# Designing a minibinder against a ribosomal subunit interface protein

The target is a ribosomal subunit interface protein from the Parcubacteria group.

Target sequence: MRINIKATNFELTAAIKSHVEEKFGALDKYFDNIQGVDVELGLITKGQQKGEIYFCEANVSVPKKLIRFRKEYEDMMKAINDVKKGIQNEIQKYKEMLRS

Starting binder: MSDDEKDELEDKFFEAMSRLIKKAREGGDFNNEELFRELFELASSMPPRSRRIMAMLLLEAIEEVARERAKQ

Computed backbone of the complex, before any changes:
Amino acid sequence: MRINIKATNFELTAAIKSHVEEKFGALDKYFDNIQGVDVELGLITKGQQKGEIYFCEANVSVPKKLIRFRKEYEDMMKAINDVKKGIQNEIQKYKEMLRS
Amino acid sequence: MSDDEKDELEDKFFEAMSRLIKKAREGGDFNNEELFRELFELASSMPPRSRRIMAMLLLEAIEEVARERAKQ
């Protein structure tokens, strides 16, 4: 399974890349016909708010559907884990739809 | 270890790491023994690859704070 990672407004370090690959690489356990995973990570510039807000967006290609999930958090790692959990749940819904 | 159990341990690790880094950036009390103990215990419960990734992420966060302090 191919995983593409794009980083916006921050440096994609080896540690962050490894974590993303480990998390989204595990999706094979949930559905064996994933055609591709595109993950975008980024730093959002805040207007008047203090602190940094990060986002993670995953687009998972399956037959006849693109499953998309996005979260924004002050912690990039929590954003990544929550997006993986959200995608995991959406894959399960997609599989149930296939059996209807 | 199930993926759900691994994910939960990682989430707790990230929460503890975030608290540690926030305290370090605020320049407060450096007595973080409880937080370091929590991080060690959580990582020790993980599979070897997960422990390695968590350690790398923690190291990068510490280095970032150190660089910020050097610019002051």
């Amino acid at each position: 399974m191919r995983i593409n990672i794009k980083a916006t407004n921050f440096e994609l370090t080896a540690a962050i890349k490894s974590h993303v690959e480990e998390k989204f690489g595990a999706l094979d356990k949930y559905f064996d016909n994933i055609q591709g995973v595109d993950v975008e990570l980024g730093l959002i510039t805040k207007g008047q708010q203090k602190g940094e807000i990060y986002f993670c967006e995953a687009n998972v290609s399956v037959p006849k559907k693109l499953i998309r999930f996005r979260k924004e958090y002050e912690d990039m790692m929590k954003a990544i884990n929550d997006v993986k959990k959200g995608i995991q749940n959406e894959i399960q819904k997609y599989k149930e739809m296939l059996r209807s | 270890m199930s993926d759900d159990e691994k994910d939960e341990l990682e989430d707790k690790f990230f929460e503890a790491m975030s608290r540690l880094i926030k305290k370090a950036r605020e320049g407060g009390d450096f007595n973080n023994e409880e937080l370091f103990r929590e991080l060690f215990e959580l990582a020790s419960s993980m599979p070897p690859r997960s422990r390695r990734i968590m350690a790398m992420l923690l190291l990068e966060a510490i280095e970032e704070v150190a660089r910020e302090r050097a610019k002051q």

All structures and outcomes here are computational predictions, and none comes from an assay.

## Variant 1

Substituting D3→I, D4→T and E60→M in the binder greatly reduces predicted binding, and no reliable complex is modelled. In the parent, D3 on helix 1 forms a salt bridge with target K29 and hydrogen-bonds to Y30, while D4 grazes target Q88. On helix 3, E60 hydrogen-bonds to target T13 and the A15 backbone. Losing these polar contacts probably matters, though no single substitution can be blamed.

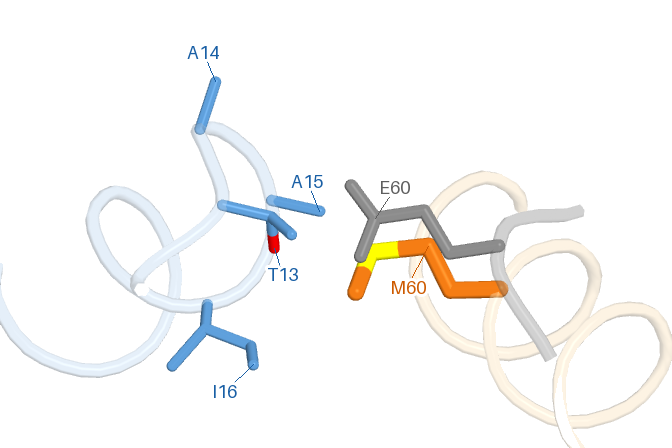
E60→M beside target T13, A14, A15 and I16, with the old side chain gray, the new one orange and target residues blue. In every panel, a dashed line is a polar contact in that particular model; some don't hold up in repeat predictions, and the text doesn't count them.

## Variant 2

With A24→M, R49→P and M54→E, the modelled interface deteriorates. Binder R49 loses its salt bridge to target E22, which hydrogen-bonds to binder S50 instead. Proline may also strain helix 3. Position 54 loses its light contact with target H19, and position 24 stays outside the interface.

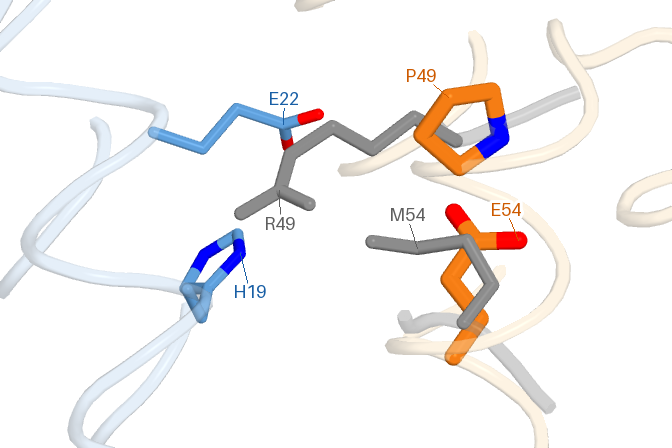
R49→P and M54→E with target H19 and E22.

## Variant 3

D7→W gives a much poorer predicted binder, with no dependable pose. Binder D7, on helix 1, bridges target K23 and K84. A bulky, uncharged indole cannot form those salt bridges and may crowd the site.

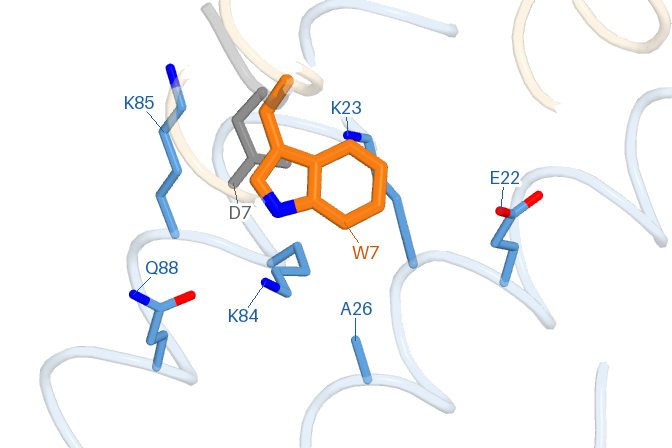
D7→W among target E22, K23, A26, K84, K85 and Q88.

## Variant 4

E60→D improves predicted binding, and this variant becomes the parent. The shorter acid keeps its hydrogen bond and packing with target T13 but lets go of A15, while binder M56 gains packing against target A14. Helix 3 may settle more comfortably, though the contacts do not establish why.

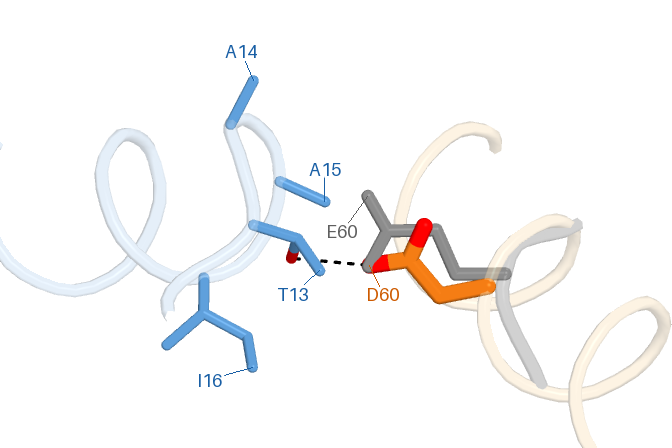
E60→D beside target T13, A14, A15 and I16.

## Variant 5

Together, D3→S, D11→S and I53→L are predicted to be strongly deleterious, leaving the binding pose uncertain. The serines remove the helix 1 charges that pair with target K29 and K85. Leucine reshapes a helix 3 side chain that rests on target S18, H19 and E22. Either kind of change could be responsible.

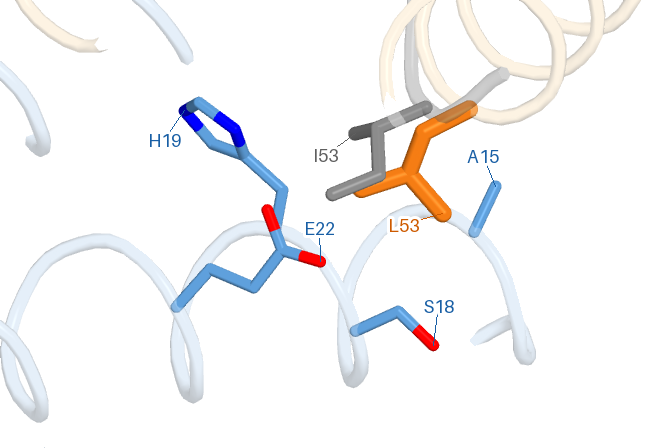
I53→L with target A15, S18, H19 and E22.

## Variant 6

The variant carrying D11→N, F14→Y and M56→G is expected to be a weaker binder. Binder N11 loses the aspartate's hydrogen bond to target N81 and salt bridge to K85. On helix 1, Y14 still covers target M77 but trades H19 for D75. Glycine strips away the packing of binder M56 on target A14 and A15, and may loosen helix 3.

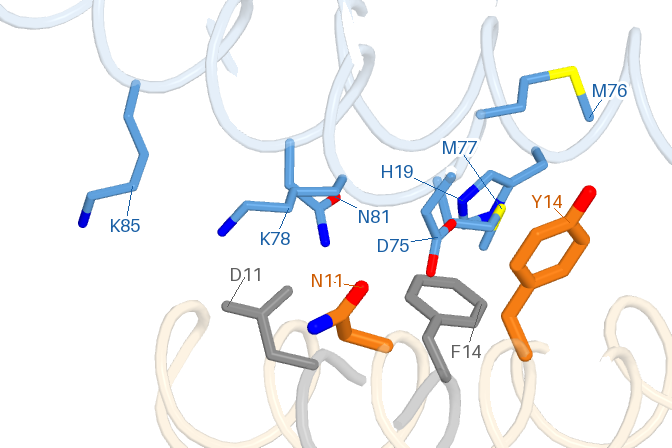
F14→Y and D11→N near target H19, D75, M77, K78, N81 and K85.

## Variant 7

D7→L sharply reduces predicted binding, and the model cannot place the binder with confidence. Leucine is much smaller than tryptophan, yet likewise offers no charge to target K23 and K84. This suggests that bulk alone does not explain variant 3.

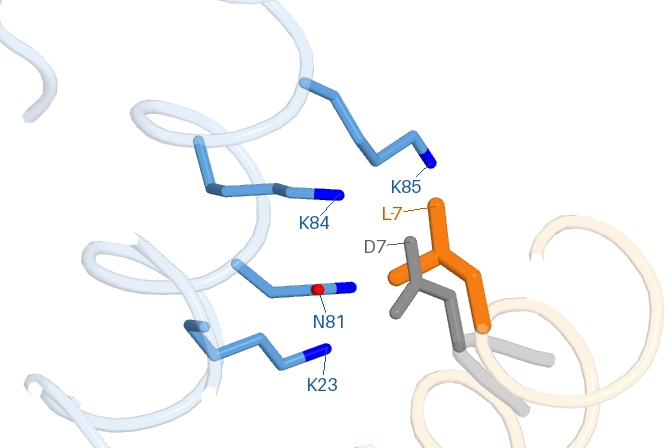
D7→L among target K23, N81, K84 and K85.

## Variant 8

Combining D11→N, G27→T and R49→K yields a better predicted binder, and all three are carried forward. Binder N11 keeps the hydrogen bond to target N81 without the K85 salt bridge. Binder K49 retains the salt bridge to target E22 and adds packing against it, while T27 makes no lasting target contact. Target K84 switches from binder D7 to D3. Credit cannot be divided, but D11→N, also present in variant 6, is evidently tolerable here.

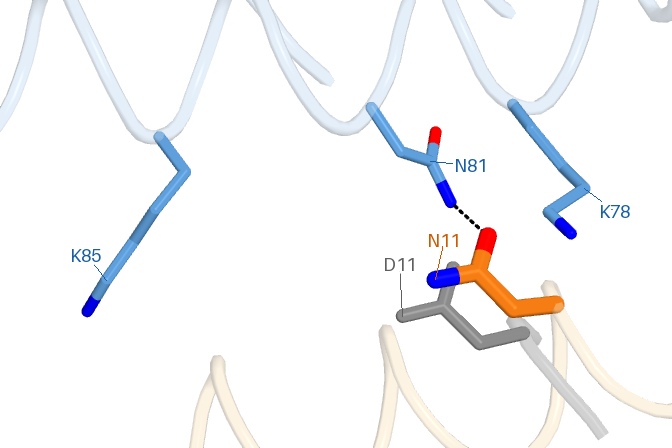
D11→N with target K78, N81 and K85.

## Variant 9

Reverting with D60→E leaves predicted binding essentially unchanged, so the parent keeps D60. Glutamate holds target T13 and regains the A15 contacts, while binder L57 loses its packing on target H19. The advantage of aspartate in variant 4 therefore seems to depend on the surrounding sequence.

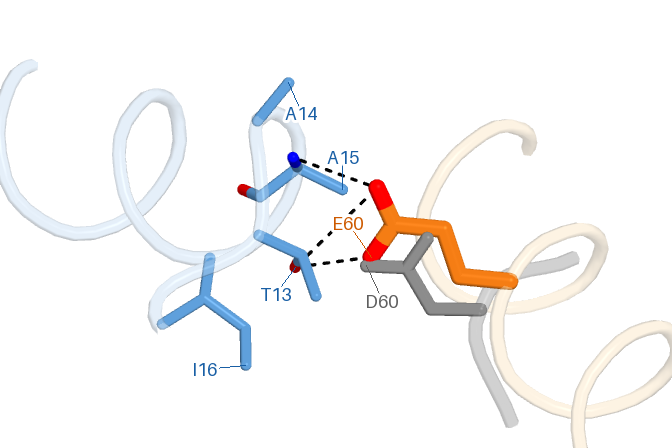
D60→E beside target T13, A14, A15 and I16.

## Variant 10

E15→D is predicted to be beneficial and joins the parent. This helix 1 acid keeps its salt bridge to target K78, although it loses packing there and now lies near the like-charged target D75. Binder D7 gains packing on target N81. The shorter side chain may let the helix seat better, but the mixed contact changes do not clearly explain the gain.

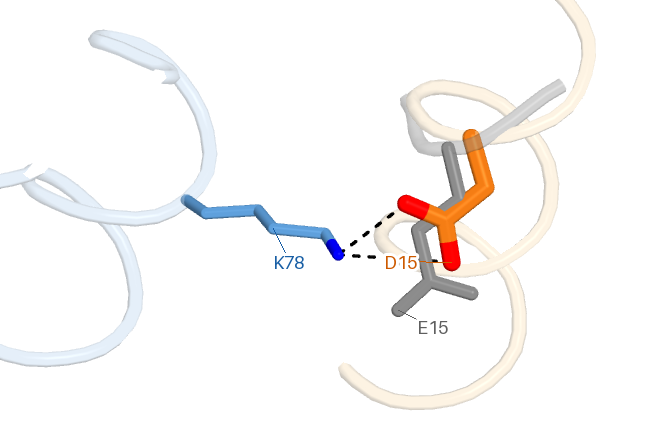
E15→D with target K78.

## Variant 11

Predicted binding is reduced by K6→Y, K49→N and M56→L. Binder K6, on helix 1, and K49 both form salt bridges with target E22. Tyrosine makes no stable contact and asparagine offers only a hydrogen bond, so the loss of charge pairing is a plausible cause. Binder L56 also keeps target A15 but not A14.

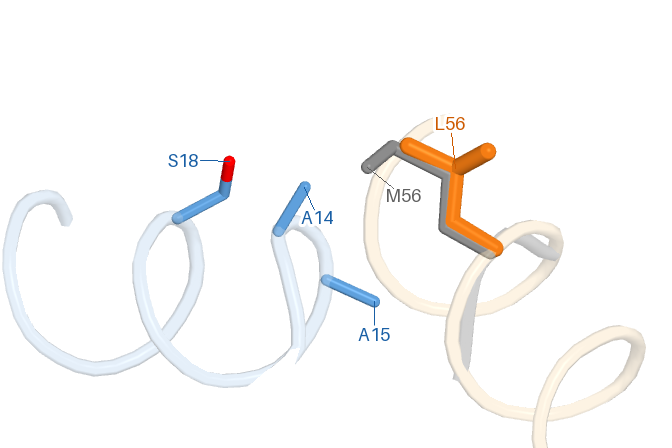
M56→L near target A14, A15 and S18.

## Variant 12

With F14→L, M56→L and L57→I, the modelled interface deteriorates severely. Binder L14 still lies on target M77, but L56 only brushes A15, and I57 on helix 3 loses target I16. Binder D3 also yields target K84 to D7. All three replacements are hydrophobic, which suggests that shape matters at this patch.

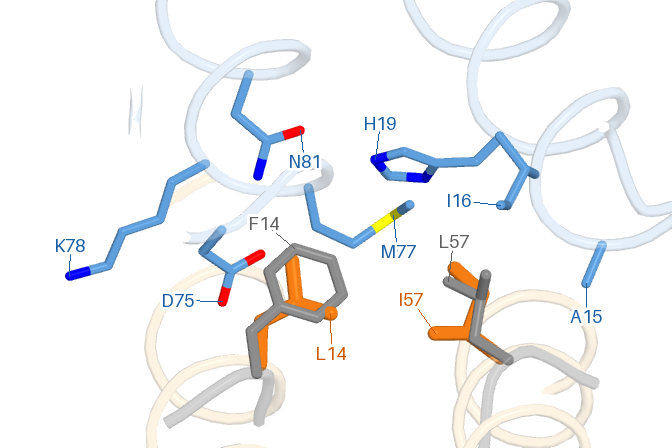
L57→I and F14→L near target A15, I16, H19, D75, M77, K78 and N81.

## Variant 13

D7→V makes a poorer predicted binder. Valine keeps the packing on target N81 but loses the salt bridge to K23, and binder K49 loses its bridge to target E22. As with tryptophan and leucine, the likely problem is an uncharged side chain facing lysine, though this smaller residue still permits a pose.

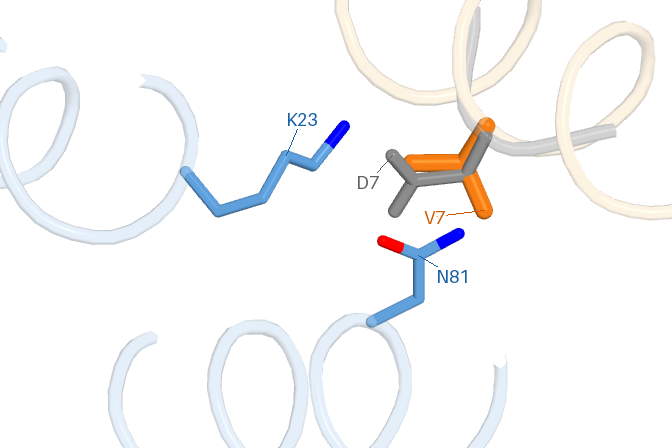
D7→V with target K23 and N81.

## Variant 14

Introducing E10→F, F14→Y and M56→W is expected to give a far weaker binder, and no trustworthy pose emerges. Binder E10, on helix 1, pairs with target K23 and hydrogen-bonds to N81, roles that phenylalanine cannot fill. The larger rings at 14 and 56 may also crowd target M77, A14 and A15.

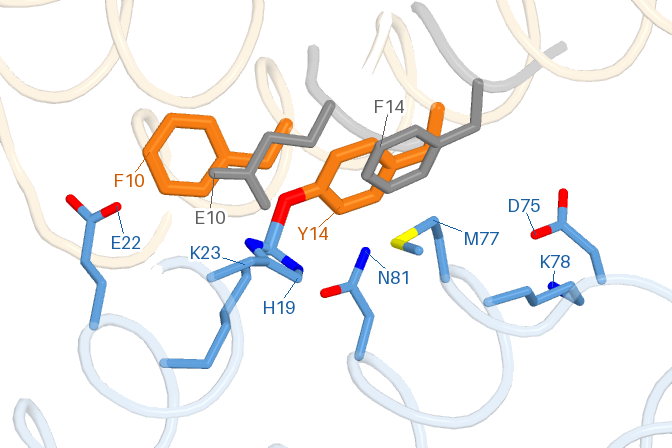
F14→Y and E10→F near target H19, E22, K23, D75, M77, K78 and N81.

## Variant 15

L59→R is predicted to be neutral and is not kept. Neither side chain at this helix 3 position engages the target steadily, which probably explains the tolerance. Binder L57 and D60 lose packing on target H19 and T13, respectively, at no evident cost.

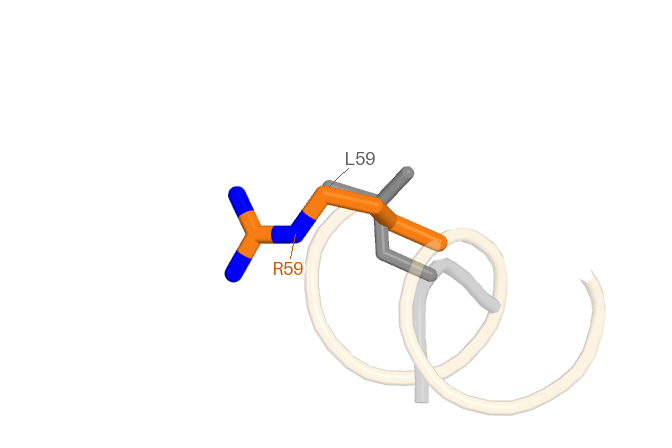
L59→R, with no target residue close enough to draw.

## Variant 16

D3→N, F14→N and D60→E together greatly reduce predicted binding. Binder N3 keeps the hydrogen bond to target Y30 but loses the salt bridges to K29 and K84. Binder N14 sets a small polar group against hydrophobic target M77, while E60 still holds target T13. Since D60→E alone is neutral in variant 9, the other two are the likelier causes.

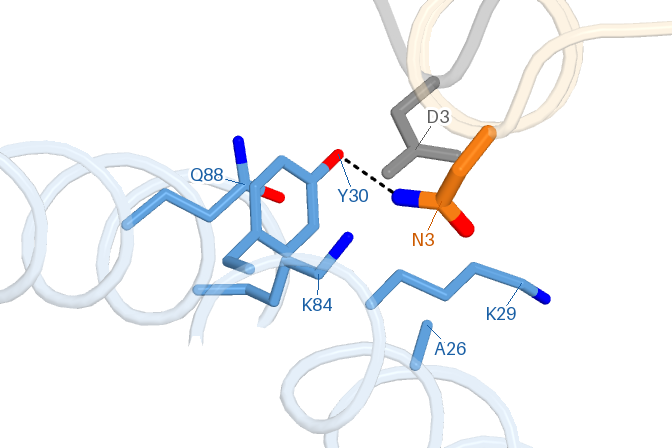
D3→N near target A26, K29, Y30, K84 and Q88.

## Variant 17

The set D7→E, D15→A and L57→E is predicted to be highly deleterious, with no convincing complex. Binder E7 keeps its charge but lengthens the side chain facing target K23, and alanine at 15 cannot pair with target K78. Binder E57 puts a charge where leucine packs on target A15, I16, H19 and M77. Burying that charge is probably costly, although it is not tested alone.

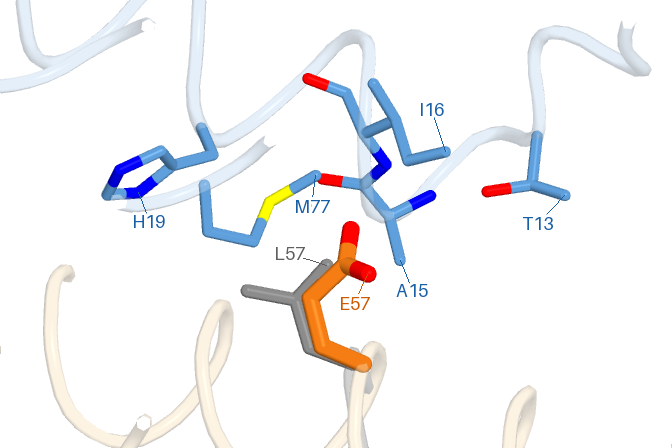
L57→E laid onto the parent's pose, with target T13, A15, I16, H19 and M77.

## The final design

The best design is variant 10, which carries D11→N, E15→D, G27→T, R49→K and E60→D. It is a far better predicted binder than the start, with a confidently modelled interface.

Final binder: MSDDEKDELENKFFDAMSRLIKKARETGDFNNEELFRELFELASSMPPKSRRIMAMLLLDAIEEVARERAKQ

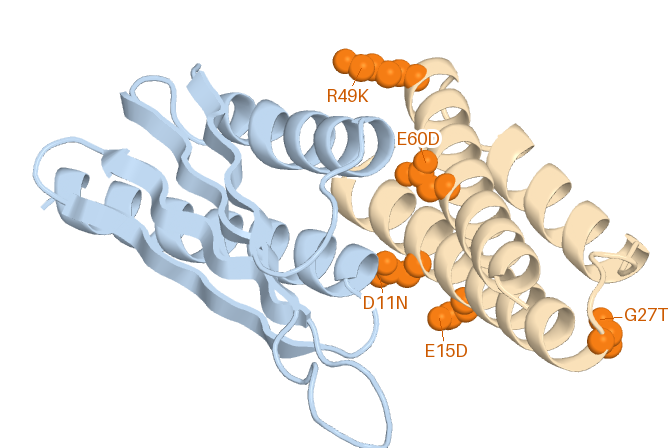
The final complex, with the target pale blue, the binder pale orange and side chains that differ from the start shown as orange spheres.

## What the target wants

The predictions favor acids along binder helix 1 facing the target's lysines: D3 for K29 and K84, D4 for K85, D7 and E10 for K23, and D15 for K78. The evidence is clearest at position 7, where each hydrophobic substitution is deleterious by itself. Binder position 11 can be a neutral hydrogen-bonding partner for target N81, while lysines at 6 and 49 complement target E22.

Hydrophobic packing comes from binder F14 on target M77, I53 on S18, H19 and E22, M56 on A14 and A15, and L57 on A15, I16, H19 and M77. Every variant altering these residues is a poorer predicted binder, though always with other substitutions present. Binder position 60 suits an acid that hydrogen-bonds to target T13, with aspartate at least as good as glutamate.

The predictions argue against hydrophobic residues in place of the interface acids, removing the positive charges beside target E22, and putting charge or a different shape into the hydrophobic patch.